Antibody Fv variants against a DUF760 domain-containing protein

The target is a DUF760 domain-containing protein from Cyanobacteriota, possibly a single domain of it: MTEEQEQRARKYLDLIQKLFACPNGQEPEVLDAHMELIDAGLVSMMMQVATSMAHQDNPDGAKFMIFIARELSKQLGLYPQMFDQEAEAEAPAQ

The starting Fv, with heavy (HC) and light (LC) chains each numbered sequentially: VH: QVQLVQSGAEVKKPGASVKVSCKAFGYTDLFYLIHWVRQAPGQGLEWVGWIYPNNGDTRYAQKFQGRVTMTRDTSISTAYMELSRLRSDDTAVYYCARERKSANSYKYSWGQGTMVTVSS VL: DIQMTQSPSSVSASVGDRVTIACQASQYISSYLNWYQQRPGKAPQLLIYKASNLQSGVPSRFSGSGSGTDFTLTINSLQPEDFATYYCQQYGNIPYTFGGGTKLEIK

Co-folded model of the target and the binder:
């Protein structure tokens, strides 16, 4: 990973922490203050954080991250391809 | 459901410090905000500040800056508010309140309050 | 600091009545306003967040409206458990100031 990629990842994680730390309902204002970070990389990082939170028995935090990631991906034109959260469960074949 | 249980009532003299604790039961992460709010007898509510236990970040009302310190011990799921150089107008019930994020909703809970009495 | 002017300071009403409570901010706060209910000797409980969003578990007879500087809490068809003190709180700017409260009393 390049130094630039590491710096970008740290900025993504910092923004994600700000979203959890802001008063409820101020998330759009936090995002508006960091518009330069709003891209597919951020959405991907949010999904990685959500997966981690789900494995650490934090379903509410995971749901929050997924909700924000979905809203951002719609604004970026990445939805639904990036966010099929109902990825097929194998239906029982016959 | 999260329960917030605060430490017991305190009686202090002017000039002393008090440290109130707020222990949370029924959660497994640090991704929430703890507010501290006080209420003097017969009066309204006053916001003191908040702490984000995940990284320890805090914000304080300016009138308390320099006298209040909010901390946490993540190993026992406990937040603390310490107020120094107490004076009689600090007499109040001190509440902790937790807000936590979820998908399309938010979760809020309050501690039972801690009476702090400052008298000479 | 943003001053929050809440009116009336008290109101007397009967079960089944419709009551409105007003809250005015001294500066623009967008919709960053919460409403709380506090029963005697108890901690406050959140009713409405971000001006108009009903908190989970709160009866639908409660509603909030407004933005900018002028906000209203409405309680339709008062129930016996609604007799309490109500507070607004802005969180658009630190410190997150509360209104002075409205005591809702049984007539």
């Amino acid at each position: 990973m390049t130094e630039e990629q590491e710096q970008r990842a740290r900025k993504y994680l910092d923004l994600i922490q700000k979203l959890f730390a802001c008063p409820n309902g101020q998330e759009p204002e936090v995002l508006d203050a960091h518009m330069e970070l709003i891209d597919a990389g951020l959405v991907s990082m949010m999904m990685q954080v959500a997966t981690s939170m789900a494995h650490q028995d934090n379903p509410d935090g995971a749901k929050f991250m997924i909700f924000i990631a979905r809203e951002l991906s719609k604004q970026l034109g990445l939805y639904p391809q990036m966010f099929d959260q109902e990825a097929e469960a194998e239906a029982p074949a016959q | 459901q999260v329960q917030l249980v605060q430490s017991g009532a305190e009686v202090k003299k002017p000039g002393a410090s008090v440290k109130v604790s707020c222990k949370a039961f029924g959660y497994t992460d640090l991704f929430y905000l703890i507010h501290w709010v006080r209420q003097a007898p017969g009066q309204g509510l006053e916001w003191v500040g908040w702490i984000y236990p995940n990284n320890g970040d805090t914000r304080y009302a300016q009138k308390f800056q320099g006298r209040v310190t909010m901390t946490r011990d993540t190993s026992i799921s406990t937040a603390y508010m310490e107020l120094s150089r107490l004076r009689s107008d600090d007499t109040a019930v001190y509440y902790c309140a937790r807000e936590r994020k979820s998908a399309n909703s938010y979760k809020y809970s309050w501690g039972q309050g801690t009476m702090v009495t400052v008298s000479s | 600091d943003i001053q929050m002017t809440q009116s009336p300071s008290s109101v007397s009403a009967s079960v089944g009545d419709r009551v409105t409570i007003a809250c005015q901010a001294s500066q623009y706060i967008s919709s960053y306003l919460n409403w709380y209910q506090q029963r005697p000797g108890k901690a406050p409980q959140l009713l409405i967040y971000k001006a108009s969003n009903l908190q989970s578990g709160v009866p639908s007879r409660f509603s909030g409206s407004g933005s900018g500087t002028d906000f209203t809490l409405t309680i339709n068809s008062l129930q016996p458990e609604d007799f309490a003190t109500y507070y607004c709180q802005q969180y658009g700017n630190i410190p997150y100031t509360f209104g002075g409260g409205t005591k809702l009393e049984i007539k």

All structures and binding effects described here are computed predictions, and none comes from a laboratory measurement.

1. HC K101F ranks far worse than the starting design, which stays as the template. In CDR-H3, Lys101 hydrogen bonds to the backbone of target Leu19 and Cys22 and to Asn24, forms a salt bridge with Glu27, and lies against Leu19, Phe20 and Phe64. Phenylalanine is nonpolar enough for the last group but cannot replace the charged tip, which probably explains why the variant has no reliable binding pose.

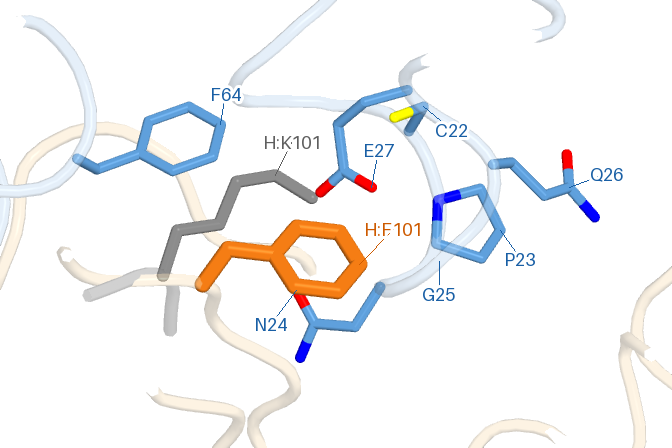
HC K101F laid onto the template's pose near target Cys22, Asn24, Glu27 and Phe64, with the old side chain gray, the new one orange and target residues blue. The close-ups each come from a single predicted structure, whose polar contacts are dashed; a bond that most other predictions lack is treated as absent in the text.

2. HC N104G leaves predicted binding about the same, so the template is kept. Neither asparagine nor glycine holds a consistent target contact at this CDR-H3 position. Elsewhere, HC Tyr27 picks up a hydrogen bond to target Asn58 and touches Pro59, without any net benefit.

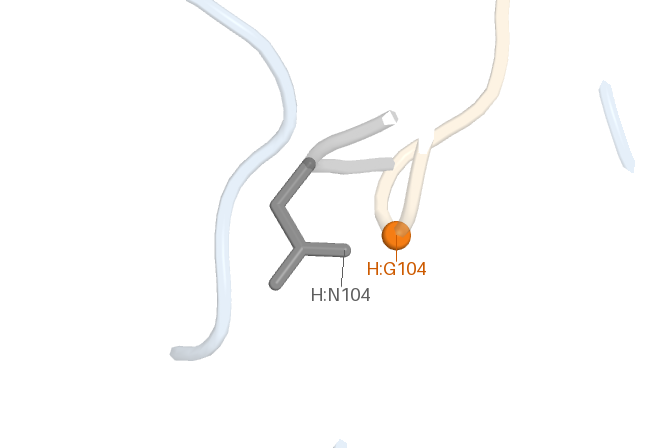
HC N104G, with the template laid onto the new pose and no target residue near enough to draw.

3. The calculation strongly disfavors HC N55R, and it is dropped. Asn55 in CDR-H2 has no persistent target contact in the template, yet with arginine the Fv cannot be placed with confidence. Lost contacts do not explain this, though a long, positive side chain may be hard to accommodate here.

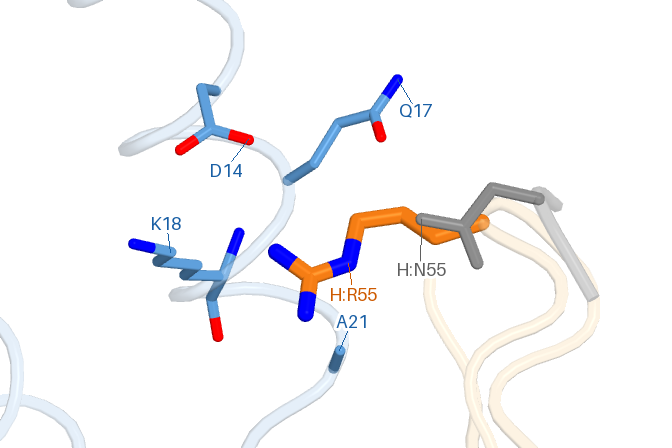
HC N55R laid onto the template's pose, beside target Asp14, Gln17, Lys18 and Ala21.

4. With HC F31V, predicted binding is much weaker, so phenylalanine stays. This CDR-H1 ring rests on target Phe20 and Met53, a hydrophobic patch well suited to an aromatic side chain. The variant gives no dependable pose. Valine is also nonpolar, but it is likely too short to cover the same surface.

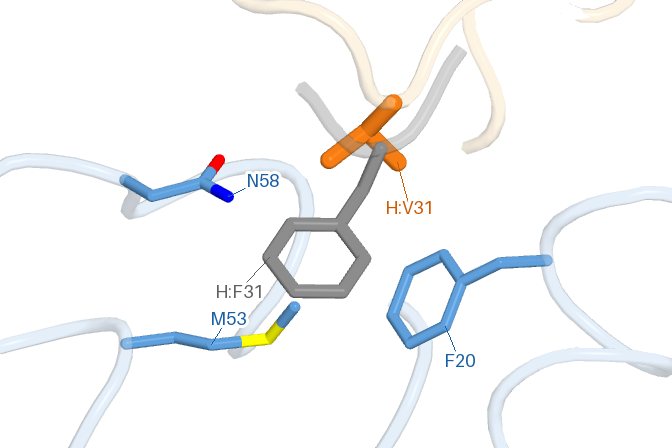
HC F31V with target Phe20, Met53 and Asn58.

5. HC E99R ranks worse and is not carried forward. Glu99 in CDR-H3 sits against target Asn24 and hydrogen bonds to its backbone. Arginine reverses the charge and replaces a hydrogen bond acceptor with a longer donor, which presumably suits that backbone poorly. The variant's pose is too uncertain to show where the arginine goes.

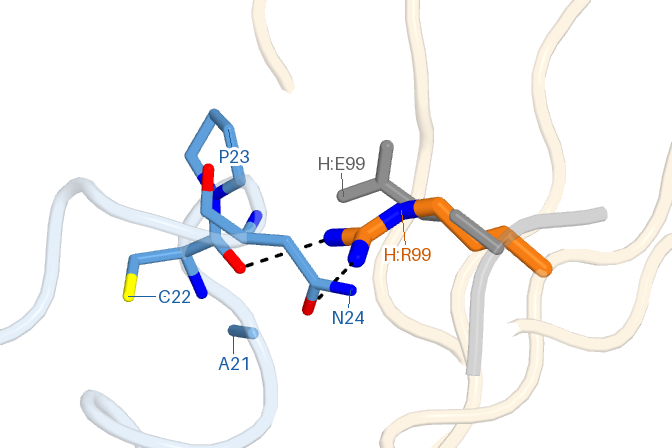
HC E99R alongside target Ala21, Cys22, Pro23 and Asn24.

6. HC Y52K is predicted to diminish binding, leaving the template unchanged. The Tyr52 ring in CDR-H2 covers target Phe20 and Ala21, and no convincing pose emerges with lysine. A flexible, charged side chain is probably a poor replacement for a flat ring on this nonpolar stretch of helix.

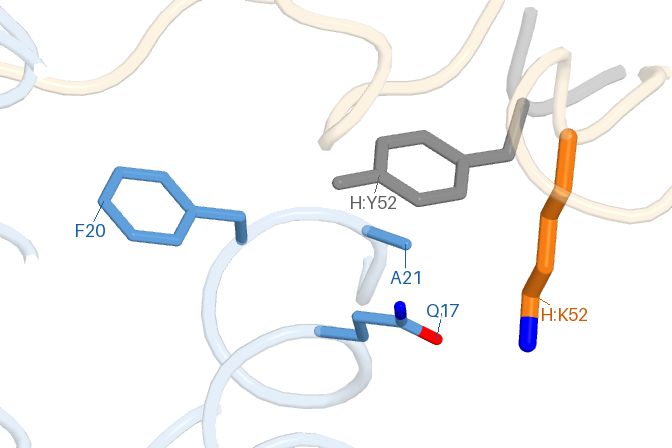
HC Y52K with target Gln17, Phe20 and Ala21.

7. HC K101D ranks far worse, and lysine is retained. The modelled complex is unreliable, but aspartate looks too short to reach the backbone of target Leu19 and Cys22, and it carries the same charge as Glu27, the lysine's salt bridge partner. Together with round 1, this suggests that the site needs both length and a positive, hydrogen-donating tip.

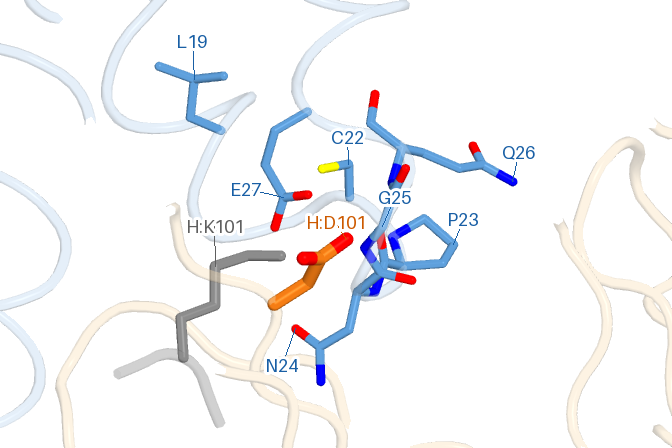
HC K101D laid onto the template's pose, among target residues including Leu19, Cys22, Asn24 and Glu27.

8. HC T28R ranks about level with the template and is not adopted. Thr28 in CDR-H1 hydrogen bonds to the backbone of target Asp57, whereas arginine finds no lasting partner. HC Tyr27 meanwhile gains contact with target Pro59. Either the threonine's bond matters little or the new contact offsets its loss.

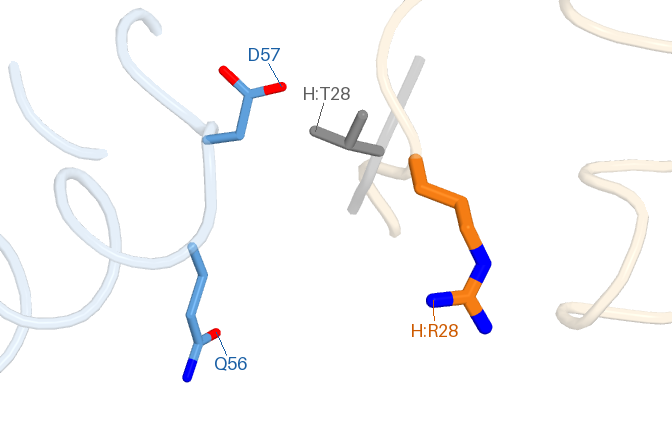
HC T28R next to target Gln56 and Asp57.

9. Predicted binding is far weaker for HC S102Y, so serine remains. Ser102 in CDR-H3 fits against target Asp60 and hydrogen bonds to it. Tyrosine also has a hydroxyl, but at the far end of a large ring. The variant has no trustworthy pose, plausibly because this close approach leaves room only for a small residue.

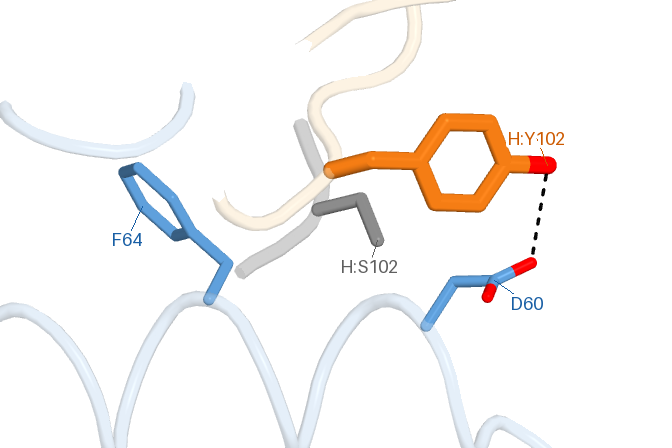
HC S102Y with target Asp60 and Phe64.

10. HC R100V is favored by the calculation and becomes the template. Arg100 in CDR-H3 hydrogen bonds to target Asn58, while valine leans on Asp60 instead. The hydrogen bonds from HC Asp29 to target Asn58 and from HC Lys101 to the target Leu19 backbone also disappear, so the contacts alone do not account for the gain. A compact, beta-branched residue may help the loop settle.

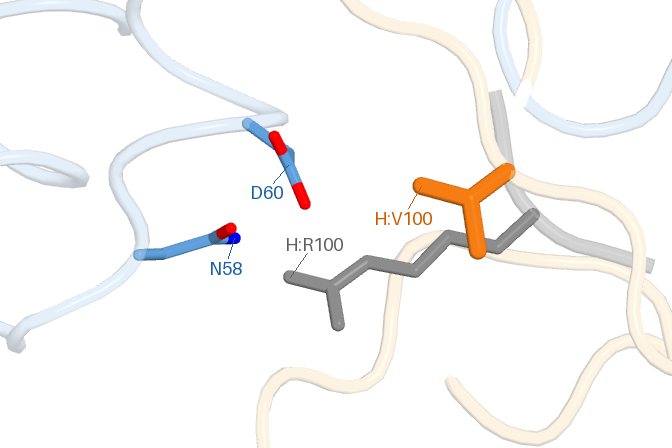
HC R100V beside target Asn58 and Asp60.

11. HC Y106V is predicted to boost binding and is carried forward with R100V. Tyr106 in CDR-H3 lies against target Asn24 and Glu27 and hydrogen bonds to Glu27 and the Gly25 backbone. Valine makes no consistent contact in this model. HC Lys101 regains its backbone hydrogen bond to target Leu19 but loses its packing there, as do HC Glu99 with target Asn24 and HC Val100 with target Asp60. These changes give no clear reason for the improvement, although removing the ring may let the lysine seat differently.

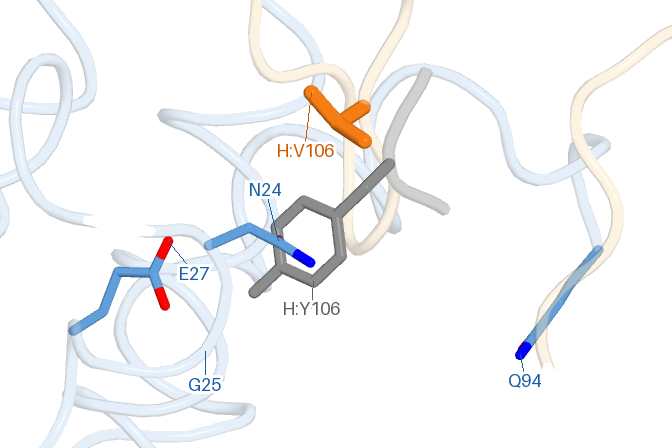
HC Y106V with target Asn24, Gly25, Glu27 and Gln94.

12. HC E99D ranks far worse than the new template and is discarded. By now Glu99 only grazes target Asn24, yet shortening it by a methylene leaves the Fv without a credible pose. So slight a contact does not explain the size of the drop. Since arginine is also disfavored here, the glutamate's particular reach and charge may support the shape of CDR-H3.

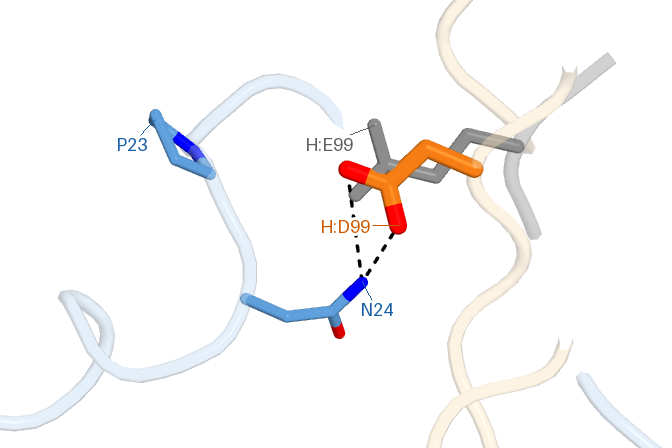
HC E99D near target Pro23 and Asn24.

13. LC Y91E is strongly disfavored by the calculation, so tyrosine stays. In CDR-L3, Tyr91 rests against target Pro23 and Asn24 and hydrogen bonds to the Asn24 backbone. Glutamate keeps the Pro23 contact and bonds to target Gln26 through its own backbone, but loses Asn24. New contacts of HC Val106 with target Asn24 and LC Tyr96 with target Pro23 do not compensate. This target loop seems to prefer a broad ring with a hydroxyl to a carboxylate.

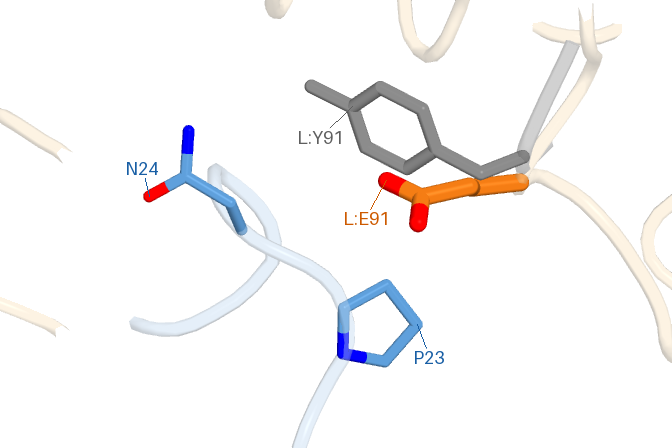
LC Y91E with target Pro23 and Asn24.

14. With HC Y52F, predicted binding is much stronger, and the variant becomes the template. Both rings contact target Gln17, Phe20 and Ala21. The visible gains lie in CDR-H1, where HC Tyr27 now touches and hydrogen bonds to target Asp60, and HC Asp29 meets target Gln56. Removing the hydroxyl may let the ring sit more comfortably on a largely nonpolar surface and allow the neighboring loop to adjust. That reading also fits the result for lysine in round 6.

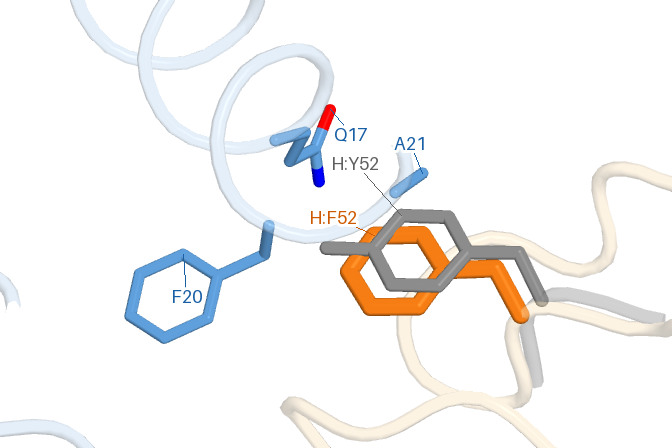
HC Y52F beside target Gln17, Phe20 and Ala21.

15. HC D29I ranks worse and is left out. Asp29 in CDR-H1 touches target Gln56 and Asn58 and hydrogen bonds to the latter, while isoleucine holds no stable contact. HC Tyr27 also loses its hold on target Asn58 and Asp60. HC Thr28 and Tyr32 take up contact with Asn58, the tyrosine with a hydrogen bond, but this polar edge of the target appears better served by the arrangement with aspartate.

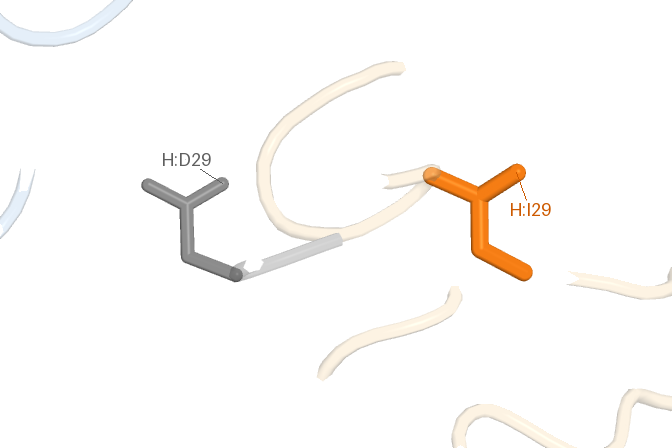
HC D29I, with the template laid onto the new pose and no target residue within drawing range.

16. HC F52E is predicted to diminish binding sharply, so phenylalanine is kept. Glutamate gives up the ring's contacts with target Gln17, Phe20 and Ala21. HC Asp29 trades its Gln56 contact and Asn58 hydrogen bond on the target for Pro59 and the Asp60 backbone, ending up near the like charge of Asp60. HC Tyr27 also loses target Asn58. Both charges tried at position 52 are disfavored, which points to a need for a nonpolar ring.

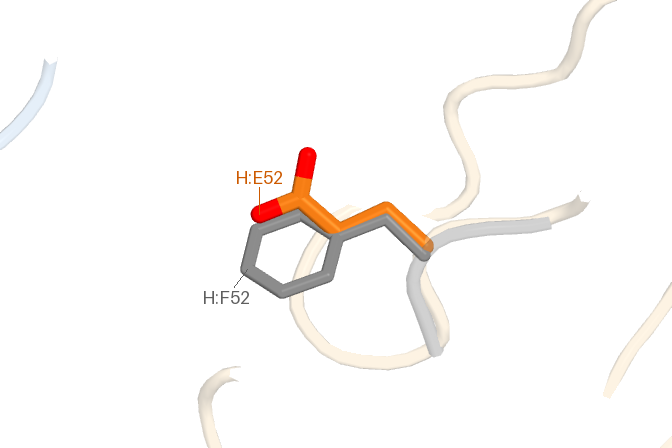
HC F52E, with the template laid onto the new pose and no target residue close enough to appear.

17. HC V106A ranks far worse, and the template keeps valine. Val106 touches target Asn24 in the current model, and so does alanine. Elsewhere, HC Tyr27 loses packing with target Asp60 and HC Asn55 with target Gln17, while LC Tyr32 gains a hydrogen bond to the target Gly25 backbone. The local contact does not explain the drop. With valine ranking above both tyrosine and alanine, intermediate bulk may position CDR-H3 best.

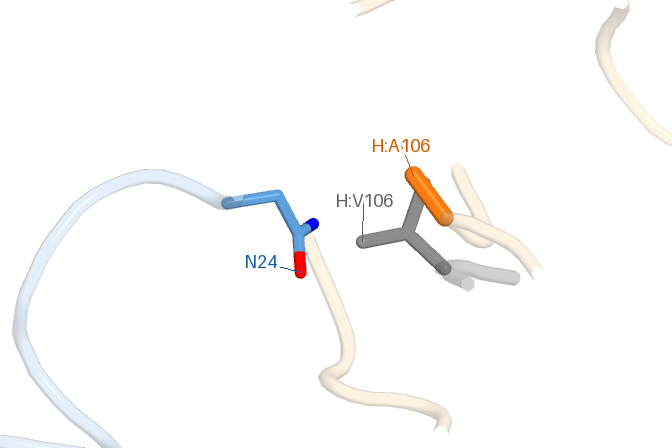
HC V106A next to target Asn24.

The best design overall carries HC Y52F/R100V/Y106V, ranks far better than the start and has a confidently predicted interface: VH: QVQLVQSGAEVKKPGASVKVSCKAFGYTDLFYLIHWVRQAPGQGLEWVGWIFPNNGDTRYAQKFQGRVTMTRDTSISTAYMELSRLRSDDTAVYYCAREVKSANSVKYSWGQGTMVTVSS VL: DIQMTQSPSSVSASVGDRVTIACQASQYISSYLNWYQQRPGKAPQLLIYKASNLQSGVPSRFSGSGSGTDFTLTINSLQPEDFATYYCQQYGNIPYTFGGGTKLEIK

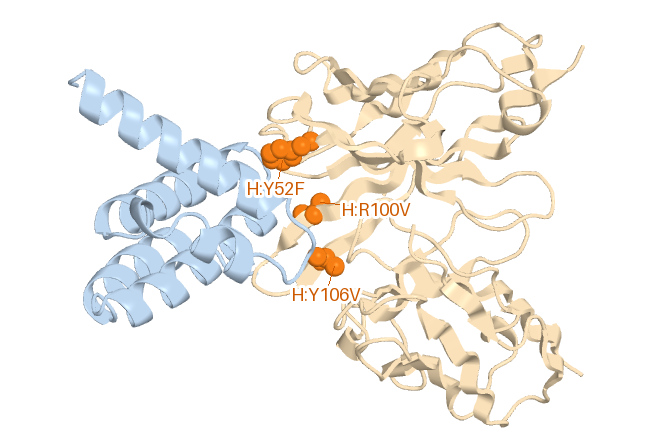
The whole final complex, with the target pale blue, the Fv pale orange and the side chains of HC Y52F/R100V/Y106V as orange spheres.

Against this target, the predictions favor a long, positive side chain at HC 101, where lysine bonds to the backbone of target Leu19 and Cys22, pairs with Glu27 and lies along Phe20 and Phe64. They also favor aromatic cover for the surface around target Phe20, with HC Phe31 reaching Met53 and HC Phe52 reaching Ala21. At position 52, the plain ring is much preferred to tyrosine. On the target's Pro23 and Asn24 loop, LC Tyr91 supplies both a ring and a hydrogen bond.

The stretch from target Gln56 to Asp60 is best matched by mostly polar partners: HC Asp29 for Asn58, and HC Tyr27, the small Ser102 and the positive Lys107 for Asp60, although positions 27 and 107 are not varied in this series. Within CDR-H3, valine is the best residue tried at both HC 100 and 106, and HC Glu99 is worth keeping despite its minimal contact.

The calculations argue against replacing HC Lys101 with a ring or an acid, putting a charge at HC 52 or an acid at LC 91, shrinking HC Phe31 or Val106, adding bulk at HC 102, and using arginine at HC 55 or isoleucine at HC 29. They also caution against treating a position as free just because it makes little contact, since HC 55 and 99 are both sensitive to substitution.